The binder covers a largely helical, acid-rich surface of a DUF4142 domain-containing protein from Skermanella, including a small hydrophobic patch and a neighboring loop. All structures and binding effects here come from a computer model's assessment of the interface, not from measurement.

Target: MRKVRLATAGFALVVLAGCSSPFGMANLAKESSSLSAADRSFISQAAYGSLAEVELGELAQTQASSQQVREFGGRMVTEHTQMNKDLVALASNKGITPPSSPDPGRQEIGDMLEQLSGAEFDRQYVPQQLADHEATLGLFQIQSNRGQDVELRQFAQRYTPVIQRHVEMLRRMSTQAISSN

Starting nanobody: QVQLQESGGGLVQAGGSLRLSCAASGNSGSIYNSGWYRQAPGKERELVASITRSGIIYYADSVKGRFTISRDNAKNTVYLQMNSLKPEDTAVYYCAARTKPGSFRRQRSEKSWSYWGQGTQVTVSS

Backbone model:
């Protein structure tokens, strides 16, 4: 029955004491990782993409008809392997283990492309690569401009020009593939 | 022309750890994908983990979070670090290698592996 005034005082104490409570300090310290949910999503999506680019690039080196497509595949292996190594090192220093294999959707793309060779491989690989790289460019541009973690923002900034170059190469190949129809 | 030699098996109590090694020799530079299979008595052989030359990794669901596959390219050696071992991890463990690229799911087919080691016994007592 004295609860009304005690509850009011208890409410004020809970609001202020919550700030002084050891539970609040422990939760804050536990949550003091430097990564936002958006930063963690970037790590996952960038890792998924890079791992897929390495897998698909290796297929292109053996299954593509065009020398230009085979050379692009080799560039994907080299540059996405290095980018993923940098990402993994950065994420590990922050206590995060990124994915180590492609996401299920990209695994299905790999299954489809593995069954193809020659001109049919090129015809499927180049448009898929262009669409995926354009999406990846957007992901990296958003992280570059709006990422909360400084090191992940700098990582995205460093690699955005690399991804832009890949897109330009793919656009040229798309035009050439149409011409040689 | 690739030879694979496993080592590091043995007897360990549940909750313990072992590290398996798979040393490759011969034309080992041609290895694209390396894997660890296991076969328990009366069971089919199952892929436990694999790692490509470029670092793409697979784990079976039964070992995720407990096992770690890694590779030392300079030593042509693949490792399987097995932590928090359980009696159901008891099996003969085989190293395998593939010399061609493939899609992530298709590489996991047992038929895709060109070279196999002789196996090493891992026994986890309760």
């Amino acid at each position: 029955m004295r609860k009304v005034r005690l509850a009011t005082a208890g409410f004020a104490l809970v609001v202020l004491a919550g700030c002084s409570s050891p539970f609040g300090m422990a939760n804050l310290a536990k949550e003091s990782s430097s990564l936002s949910a958006a930063d963690r999503s970037f790590i996952s999506q960038a890792a998924y993409g890079s791992l897929a680019e390495v897998e698909l690039g290796e297929l292109a080196q053996t299954q593509a008809s065009s020398q230009q497509v085979r050379e692009f595949g080799g560039r994907m292996v080299t540059e996405h392997t290095q980018m993923n190594k940098d990402l993994v090192a950065l994420a590990s220093n922050k206590g995060i283990t990124p994915p180590s294999s492609p996401d299920p959707g990209r695994q299905e793309i790999g299954d489809m492309l593995e069954q193809l060779s020659g001109a049919e491989f090129d015809r499927q690989y180049v448009p898929q690569q262009l669409a995926d790289h354009e999406a990846t460019l957007g992901l990296f541009q958003i992280q570059s401009n709006r990422g909360q973690d400084v090191e992940l923002r700098q990582f995205a900034q460093r690699y955005t020009p690399v991804i832009q170059r890949h897109v330009e190469m793919l656009r040229r190949m798309s035009t050439q593939a149409i011409s040689s129809n | 022309q690739v030879q694979l030699q496993e080592s590091g098996g043995g007897l360990v109590q549940a909750g313990g750890s072992l590290r398996l090694s798979c040393a490759a020799s011969g034309n080992s530079g041609s290895i694209y994908n390396s894997g660890w299979y296991r076969q328990a008595p009366g069971k089919e052989r199952e892929l436990v983990a694999s790692i490509t030359r470029s670092g793409i990794i697979y784990y079976a669901d039964s070992v995720k979070g407990r096992f770690t596959i890694s590779r030392d390219n300079a030593k042509n050696t693949v490792y399987l670090q097995m932590n928090s071992l359980k009696p159901e991890d008891t099996a003969v463990y085989y190293c395998a290698a593939r010399t061609k690229p493939g899609s992530f799911r298709r590489q996991r087919s047992e038929k895709s592996w060109s070279y196999w080691g002789q196996g090493t016994q891992v026994t986890v007592s309760s």

Numbering is sequential along each chain. Substitutions always refer to the binder and are made on the parent, the best design so far.

## Variant 1

Q: In CDR3, Pro101 rests against target Glu58 and Thr62, and Arg106 against target Glu114 and Gln115. What do p.Pro101Ser and p.Arg106Lys do?

A: Predicted affinity decreases sharply, and the parent stays. The binder cannot be placed reliably. Losing proline's ring may loosen the loop, though neither substitution is tested alone.

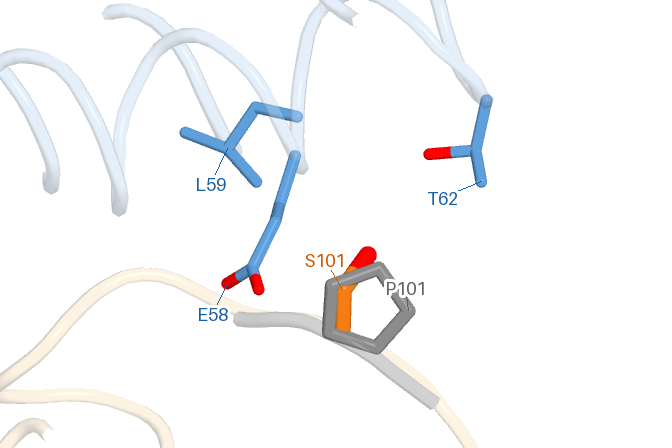
Here p.Pro101Ser is shown with the old side chain gray, the new one orange, and target Glu58, Leu59 and Thr62 blue. In every panel, a dashed line is a polar contact in that particular model; the text follows the consensus of the predictions, so the two can differ.

## Variant 2

Q: What follows from p.Gly102Met, p.Ser103Asn and p.Arg106Asn in CDR3? Gly102 grazes target Glu55, Leu59 and Glu114. Ser103 sits against target Gly110 and hydrogen-bonds to Asp111 and Glu114, while Arg106 meets target Glu114 and Gln115.

A: The variant badly underperforms in silico and is dropped. No dependable binding mode emerges; asparagine may be too large for serine's niche.

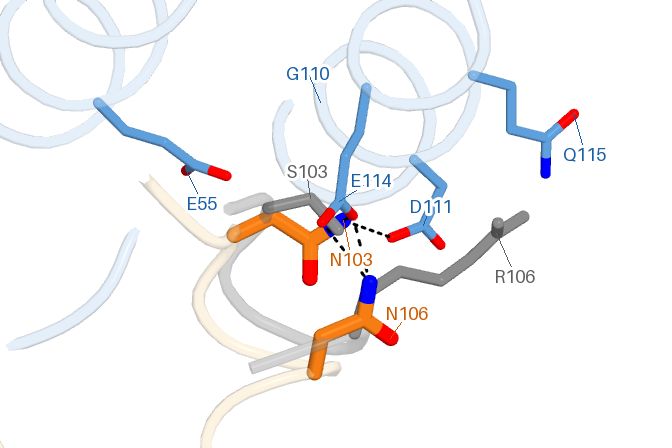
Substitutions p.Ser103Asn and p.Arg106Asn appear with target Gly110, Asp111, Glu114 and Gln115.

## Variant 3

Q: In CDR2, Ser54 hydrogen-bonds to target Glu58, and Ile57 pairs backbones with target Ser100. CDR3's Arg105 contacts target Gln107 and salt-bridges to Asp111. How do p.Ser54Arg, p.Ile57Met and p.Arg105Lys fare?

A: A large decrease in predicted affinity rules them out. The pose is uncertain, but arginine might crowd position 54, and lysine might reproduce the salt bridge poorly.

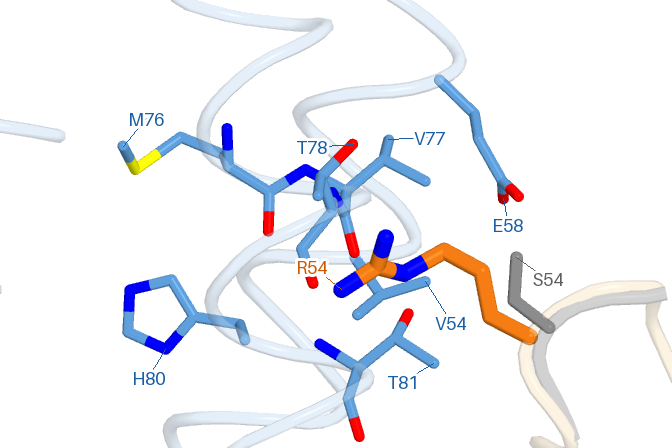
Overlaid on the parent's pose, p.Ser54Arg appears with target Val54, Glu58, Val77 and Thr81.

## Variant 4

Q: What if p.Ile57Phe and p.Ser103Glu replace the residues bonded to target Ser100 and to target Asp111 and Glu114, respectively?

A: Predicted affinity decreases steeply, so both are discarded. The model settles on no clear arrangement. A glutamate facing two target carboxylates would plausibly be repelled.

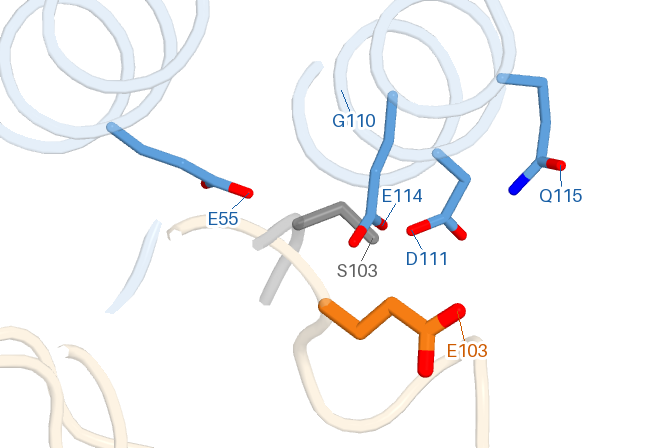
Target Gly110, Asp111 and Glu114 are drawn with p.Ser103Glu.

## Variant 5

Q: Ser54, Ser103 and Arg105 between them bond to target Glu58, Asp111 and Glu114. What comes of p.Ser54Asp, p.Ser103Ala and p.Arg105Gly?

A: The parent far outperforms this variant in silico and is kept. Docking is unresolved. Adding negative charge while removing a hydroxyl and a cation probably suits this acidic surface poorly.

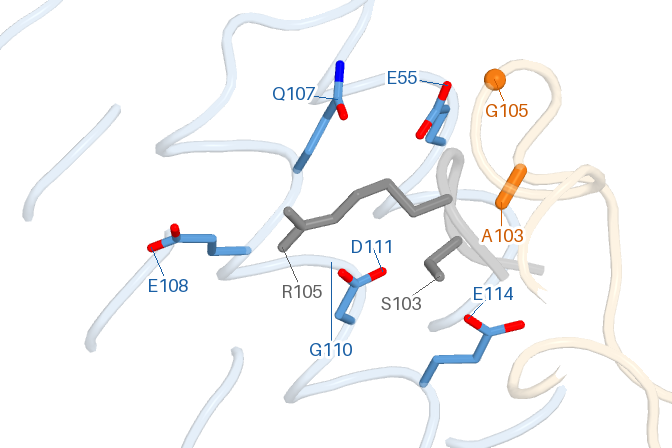
Substitutions p.Ser103Ala and p.Arg105Gly appear with target Gln107, Asp111 and Glu114.

## Variant 6

Q: How does CDR3 take p.Arg98Leu, p.Gly102Val and p.Arg106Ser? Arg98 and Gly102 only brush the target, including Glu114, while Arg106 lies against target Glu114 and Gln115.

A: Predicted affinity increases, and all three carry forward. Ser106 hydrogen-bonds to target Glu114, Val102 remains marginal, and Leu98 makes no lasting contact. Pro101 gains packing with target Leu59, while Ile57 loses its packing with target Ser100. The new hydrogen bond may help, but its share cannot be separated.

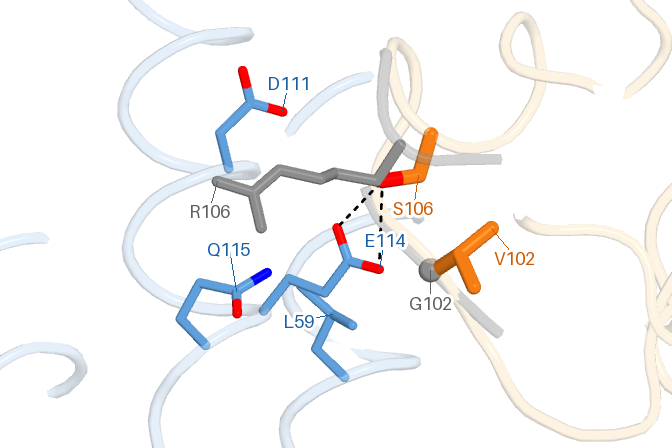
Substitutions p.Arg106Ser and p.Gly102Val appear with target Leu59, Glu114 and Gln115.

## Variant 7

Q: In this parent, Ser54 bonds to target Glu58, while Tyr32 (CDR1) and Tyr58 (CDR2) lack stable contacts. What about p.Tyr32Glu, p.Ser54Leu and p.Tyr58Arg?

A: The set underperforms heavily in silico and is rejected. Leu54 meets target Val77, Arg58 skims target Leu51 and Ser100, and Glu32 finds no steady partner. Bulk at 54 or added negative charge at 32 could be responsible.

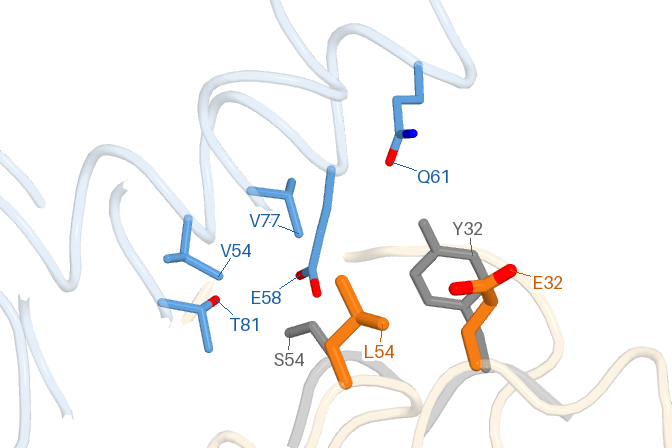
Target Val54, Glu58, Gln61 and Val77 accompany p.Ser54Leu and p.Tyr32Glu.

## Variant 8

Q: What happens with p.Ser54Thr and p.Ser103Glu, where the first serine bonds to target Glu58 and the second to target Asp111 and Glu114?

A: Predicted affinity decreases greatly, leaving the parent in place. No trustworthy complex results. The p.Ser103Glu shared with variant 4 again suggests repulsion, though threonine may contribute.

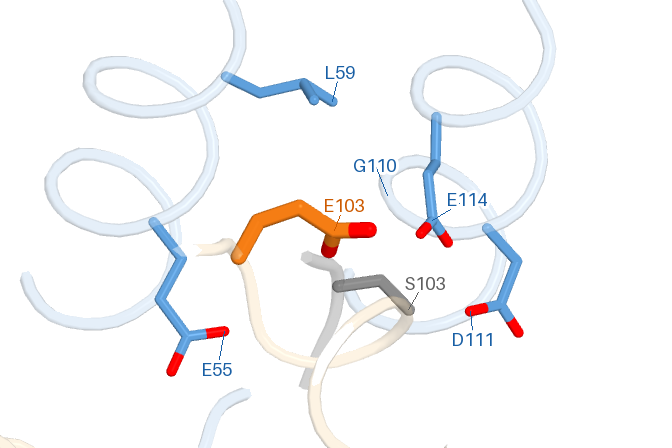
Substitution p.Ser103Glu appears with target Glu55, Asp111 and Glu114.

## Variant 9

Q: Ile57 now only grazes target Ser100, as Val102 does target Glu55, Leu59 and Glu114. What do p.Ile57Arg and p.Val102Leu bring?

A: Predicted affinity is essentially unchanged, and the parent is retained. Both new residues keep those faint contacts. Ser54 loses its hydrogen bond to target Glu58, suggesting that this bond matters little.

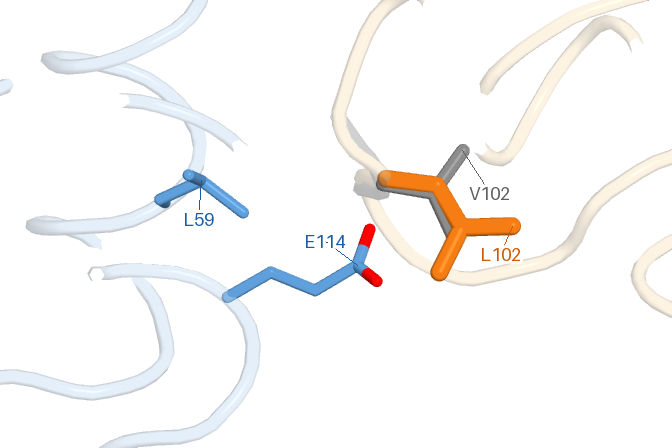
Target Leu59 and Glu114 are drawn with p.Val102Leu.

## Variant 10

Q: CDR3's Phe104 lies against target Ser101, Pro102 and Gln107, its backbone bonded to target Glu55. CDR2's Thr52 brushes target Glu58, and Ser106 bonds to target Glu114. How do p.Thr52Asn, p.Phe104Arg and p.Ser106Lys fare?

A: They underperform by a wide margin in silico and are dropped. The binder's placement becomes uncertain, possibly because arginine cannot replace the aromatic packing.

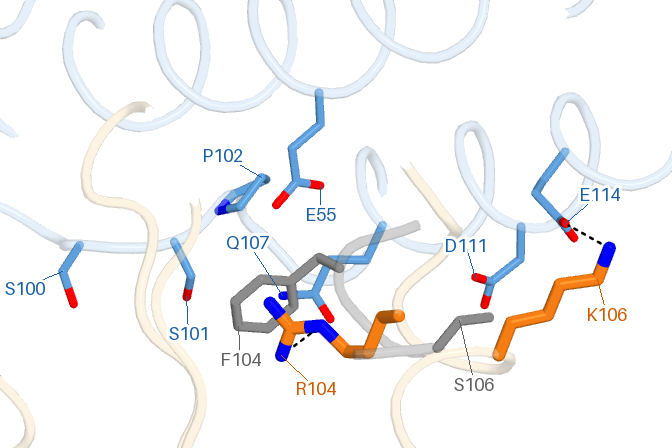
Substitutions p.Phe104Arg and p.Ser106Lys appear with target Glu55, Pro102, Gln107 and Glu114.

## Variant 11

Q: In CDR2, Ile56 contacts target Leu51 and Val54, and Tyr59 has no regular partner. Ser106 bonds to target Glu114. What follows p.Ile56Phe, p.Tyr59Leu and p.Ser106Val?

A: Predicted affinity decreases sharply, so none is kept. Phe56 retains isoleucine's partners, binder Leu59 makes a backbone hydrogen bond to target Ser100, and Thr52 bonds to target Glu58. Val106, however, loses the bond to target Glu114. That loss, or an awkward fit of Phe56, may outweigh the gains.

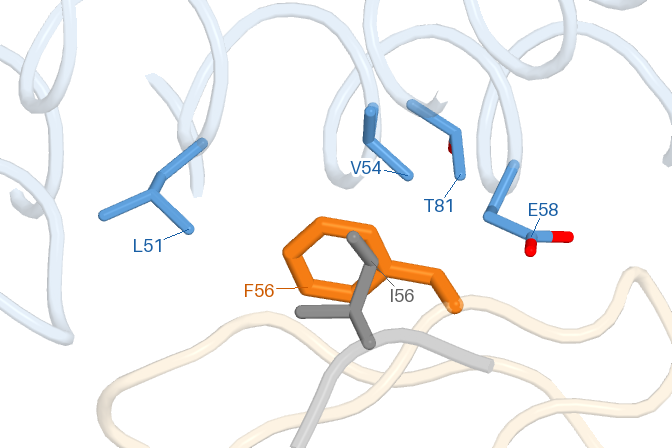
Target Leu51, Val54, Glu58 and Thr81 accompany p.Ile56Phe.

## Variant 12

Q: Ser34 in CDR1 and Lys100 and Lys111 in CDR3 make no persistent target contact. What results from p.Ser34Thr, p.Lys100Arg and p.Lys111Glu?

A: The variant outperforms the parent in silico and replaces it. The new residues also lack persistent contacts, so the interface offers no direct explanation.

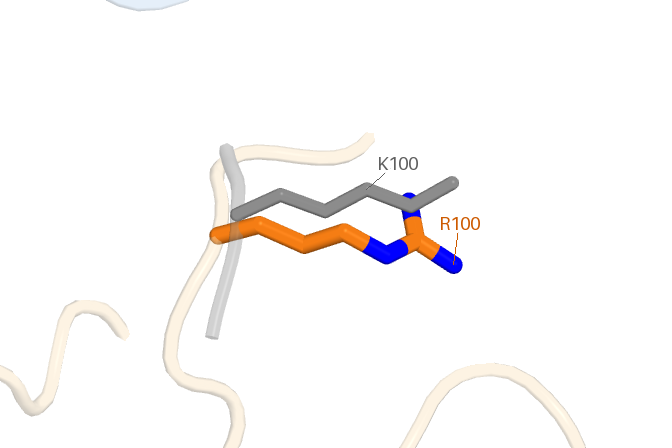
Substitution p.Lys100Arg is shown with no target residue near enough to draw.

## Variant 13

Q: Ile56 now rests on target Leu51, Val54 and Glu55, and Ile57 again pairs backbones with target Ser100. What do p.Ile56Leu and p.Ile57Leu do?

A: Predicted affinity decreases, and the isoleucines stay. Leu56 loses target Glu55, and Leu57 only skims target Ser100. Isoleucine's branching near the backbone may support the extended shape that this pairing needs.

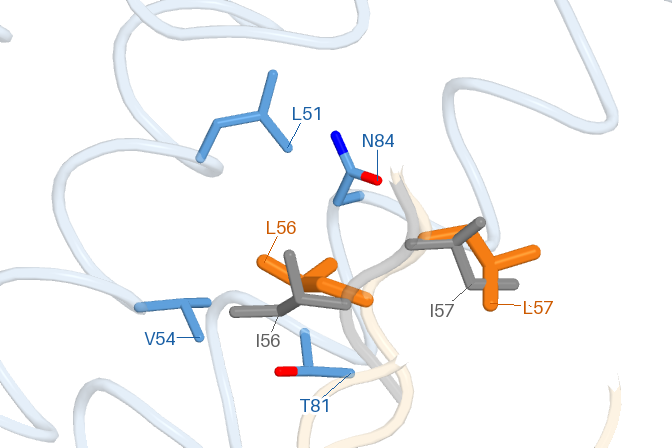
With the parent overlaid on the new pose, p.Ile56Leu and p.Ile57Leu appear with target Leu51, Val54, Thr81 and Asn84.

## Variant 14

Q: Ser54 bonds to target Glu58, and Val102 brushes target Glu55, Leu59 and Glu114. How do p.Ser54Ala and p.Val102His compare?

A: An increase in predicted affinity makes this the new parent. Ala54 lightly touches target Val54, Glu58 and Thr81, and His102 stays peripheral. Arg100 gains a salt bridge to target Glu114, while Ile56 loses its packing with target Val54. The benefit may come indirectly through that bridge, and neither substitution can be credited alone.

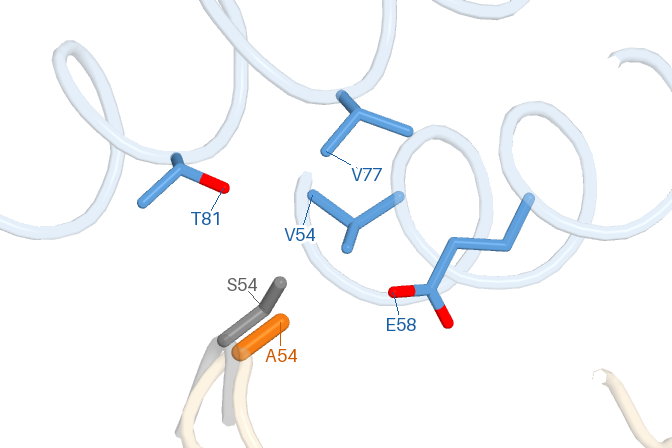
Target Val54, Glu58, Val77 and Thr81 are drawn with p.Ser54Ala.

## Variant 15

Q: Ile57 pairs with target Ser100, Arg100 bridges to target Glu114, and Phe104 covers target Ser101, Pro102 and Gln107. What about p.Ile57Ser, p.Arg100Lys and p.Phe104Tyr?

A: The combination strongly underperforms in silico and is set aside. Tyr104 keeps phenylalanine's contacts, but Ser57 loses the backbone pairing, Lys100 disengages, and CDR2's Arg53 loses a salt bridge to target Glu58. These losses probably outweigh new hydrogen bonds from His102 and Arg105 to target Glu114 and Gln107, respectively.

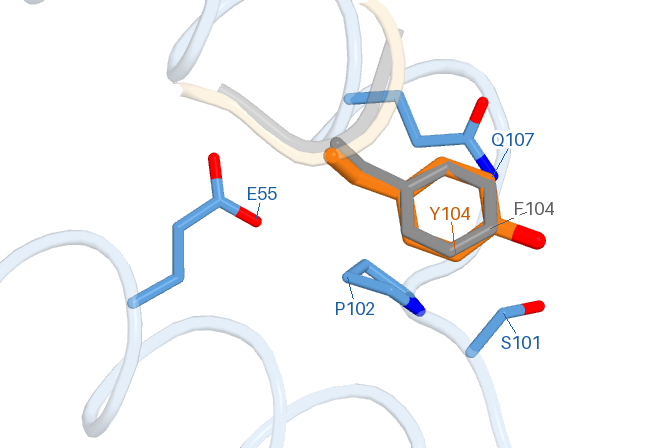
Substitution p.Phe104Tyr appears with target Glu55, Ser101, Pro102 and Gln107.

## Variant 16

Q: Ile56 meets target Leu51, Glu55 and Ser101, and Pro101 meets target Glu58, Leu59 and Thr62. What comes of p.Ile56Asp and p.Pro101Trp?

A: Predicted affinity decreases drastically, and the parent stands. No reliable pose is found. Aspartate likely suits its hydrophobic and acidic neighbors poorly, and tryptophan may overfill proline's space.

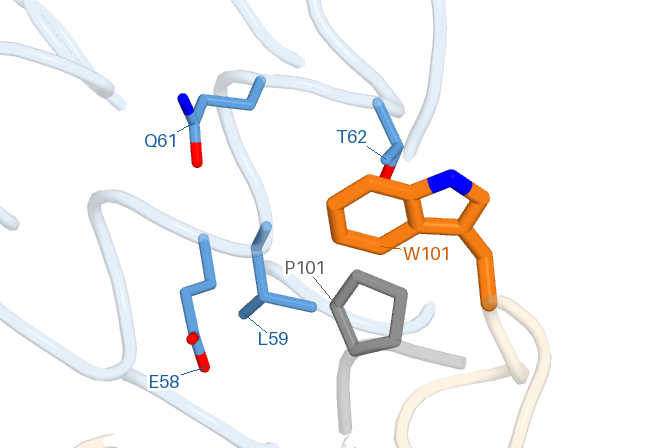
Overlaid on the parent's pose, p.Pro101Trp appears with target Glu58, Leu59, Gln61 and Thr62.

## Variant 17

Q: CDR2's Gly55 grazes target Ser100, Ile57 pairs with it, and Phe104 covers target Ser101, Pro102 and Gln107. How do p.Gly55Tyr, p.Ile57Arg and p.Phe104Leu fare?

A: They greatly underperform in silico and are discarded. Tyr55 has no stable contact, while Arg57 and Leu104 still make backbone hydrogen bonds. Leu104 loses target Ser101 and Pro102, suggesting that the ring matters. Despite gains at Ile56 and His102, Tyr32's packing and the Arg53 and Arg100 salt bridges also disappear.

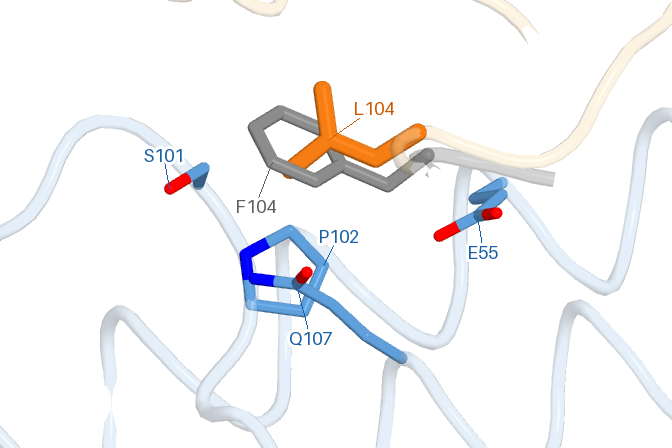
Target Glu55, Ser101, Pro102 and Gln107 accompany p.Phe104Leu.

## Variant 18

Q: Tyr32 rests on target Glu58, and Arg100 bridges to target Glu114. Arg105 lies along target Gln107 and Glu108, bridging to Asp111. What do p.Tyr32Gln, p.Arg100Asn and p.Arg105Phe do?

A: There is a large decrease in predicted affinity, so the parent remains. The binding mode is unresolved, plausibly because two salt-bridging arginines are removed together.

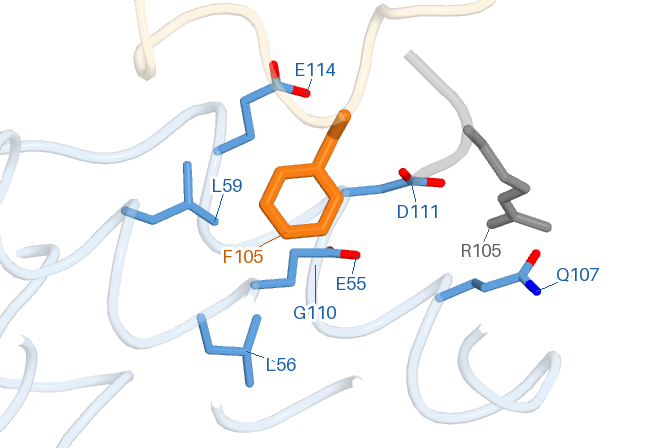
Overlaid on the parent's pose, p.Arg105Phe appears with target Gln107, Asp111 and Glu114.

## What the predictions favor

The best design is variant 14, which far outperforms the start in silico. It carries p.Ser34Thr, p.Ser54Ala, p.Arg98Leu, p.Lys100Arg, p.Gly102His, p.Arg106Ser and p.Lys111Glu, and its interface is predicted with confidence.

Final sequence: QVQLQESGGGLVQAGGSLRLSCAASGNSGSIYNTGWYRQAPGKERELVASITRAGIIYYADSVKGRFTISRDNAKNTVYLQMNSLKPEDTAVYYCAALTRPHSFRSQRSEESWSYWGQGTQVTVSS

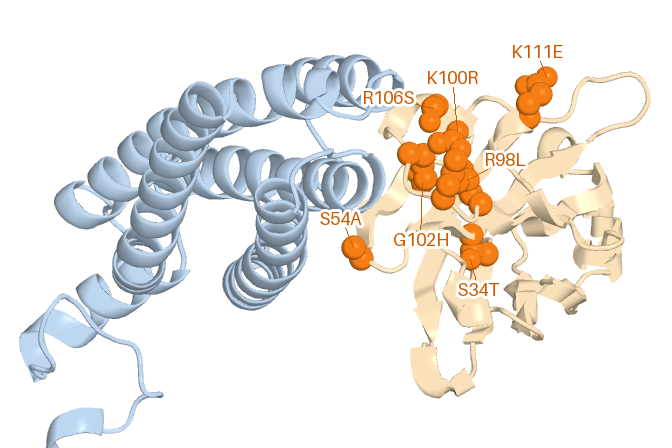
The final complex shows the target in pale blue, the binder in pale orange, and side chains changed from the start as orange spheres.

The predictions favor a binder that meets the target's acids with arginines and small hydroxyl groups. Arg53 pairs with target Glu58, Arg100 with target Glu114 and Arg105 with target Asp111. Ser103 hydrogen-bonds to target Asp111 and Glu114, and Ser106 to the latter.

The favored packing comes from compact Pro101 and aromatic Tyr32 near target Glu58, branched Ile56 on target Leu51, and Phe104's ring over target Ser101 and Pro102. Ile57 adds backbone pairing with target Ser100. Binder position 54 does best when small and needs no hydroxyl, while 102 accepts varied side chains.

Because substitutions come in groups, individual warnings are inferences. The predictions argue against acids at binder positions 54, 56 and 103, bulk at 54, 101 and 103, and removal of the ring at 104 or the salt-bridging arginines.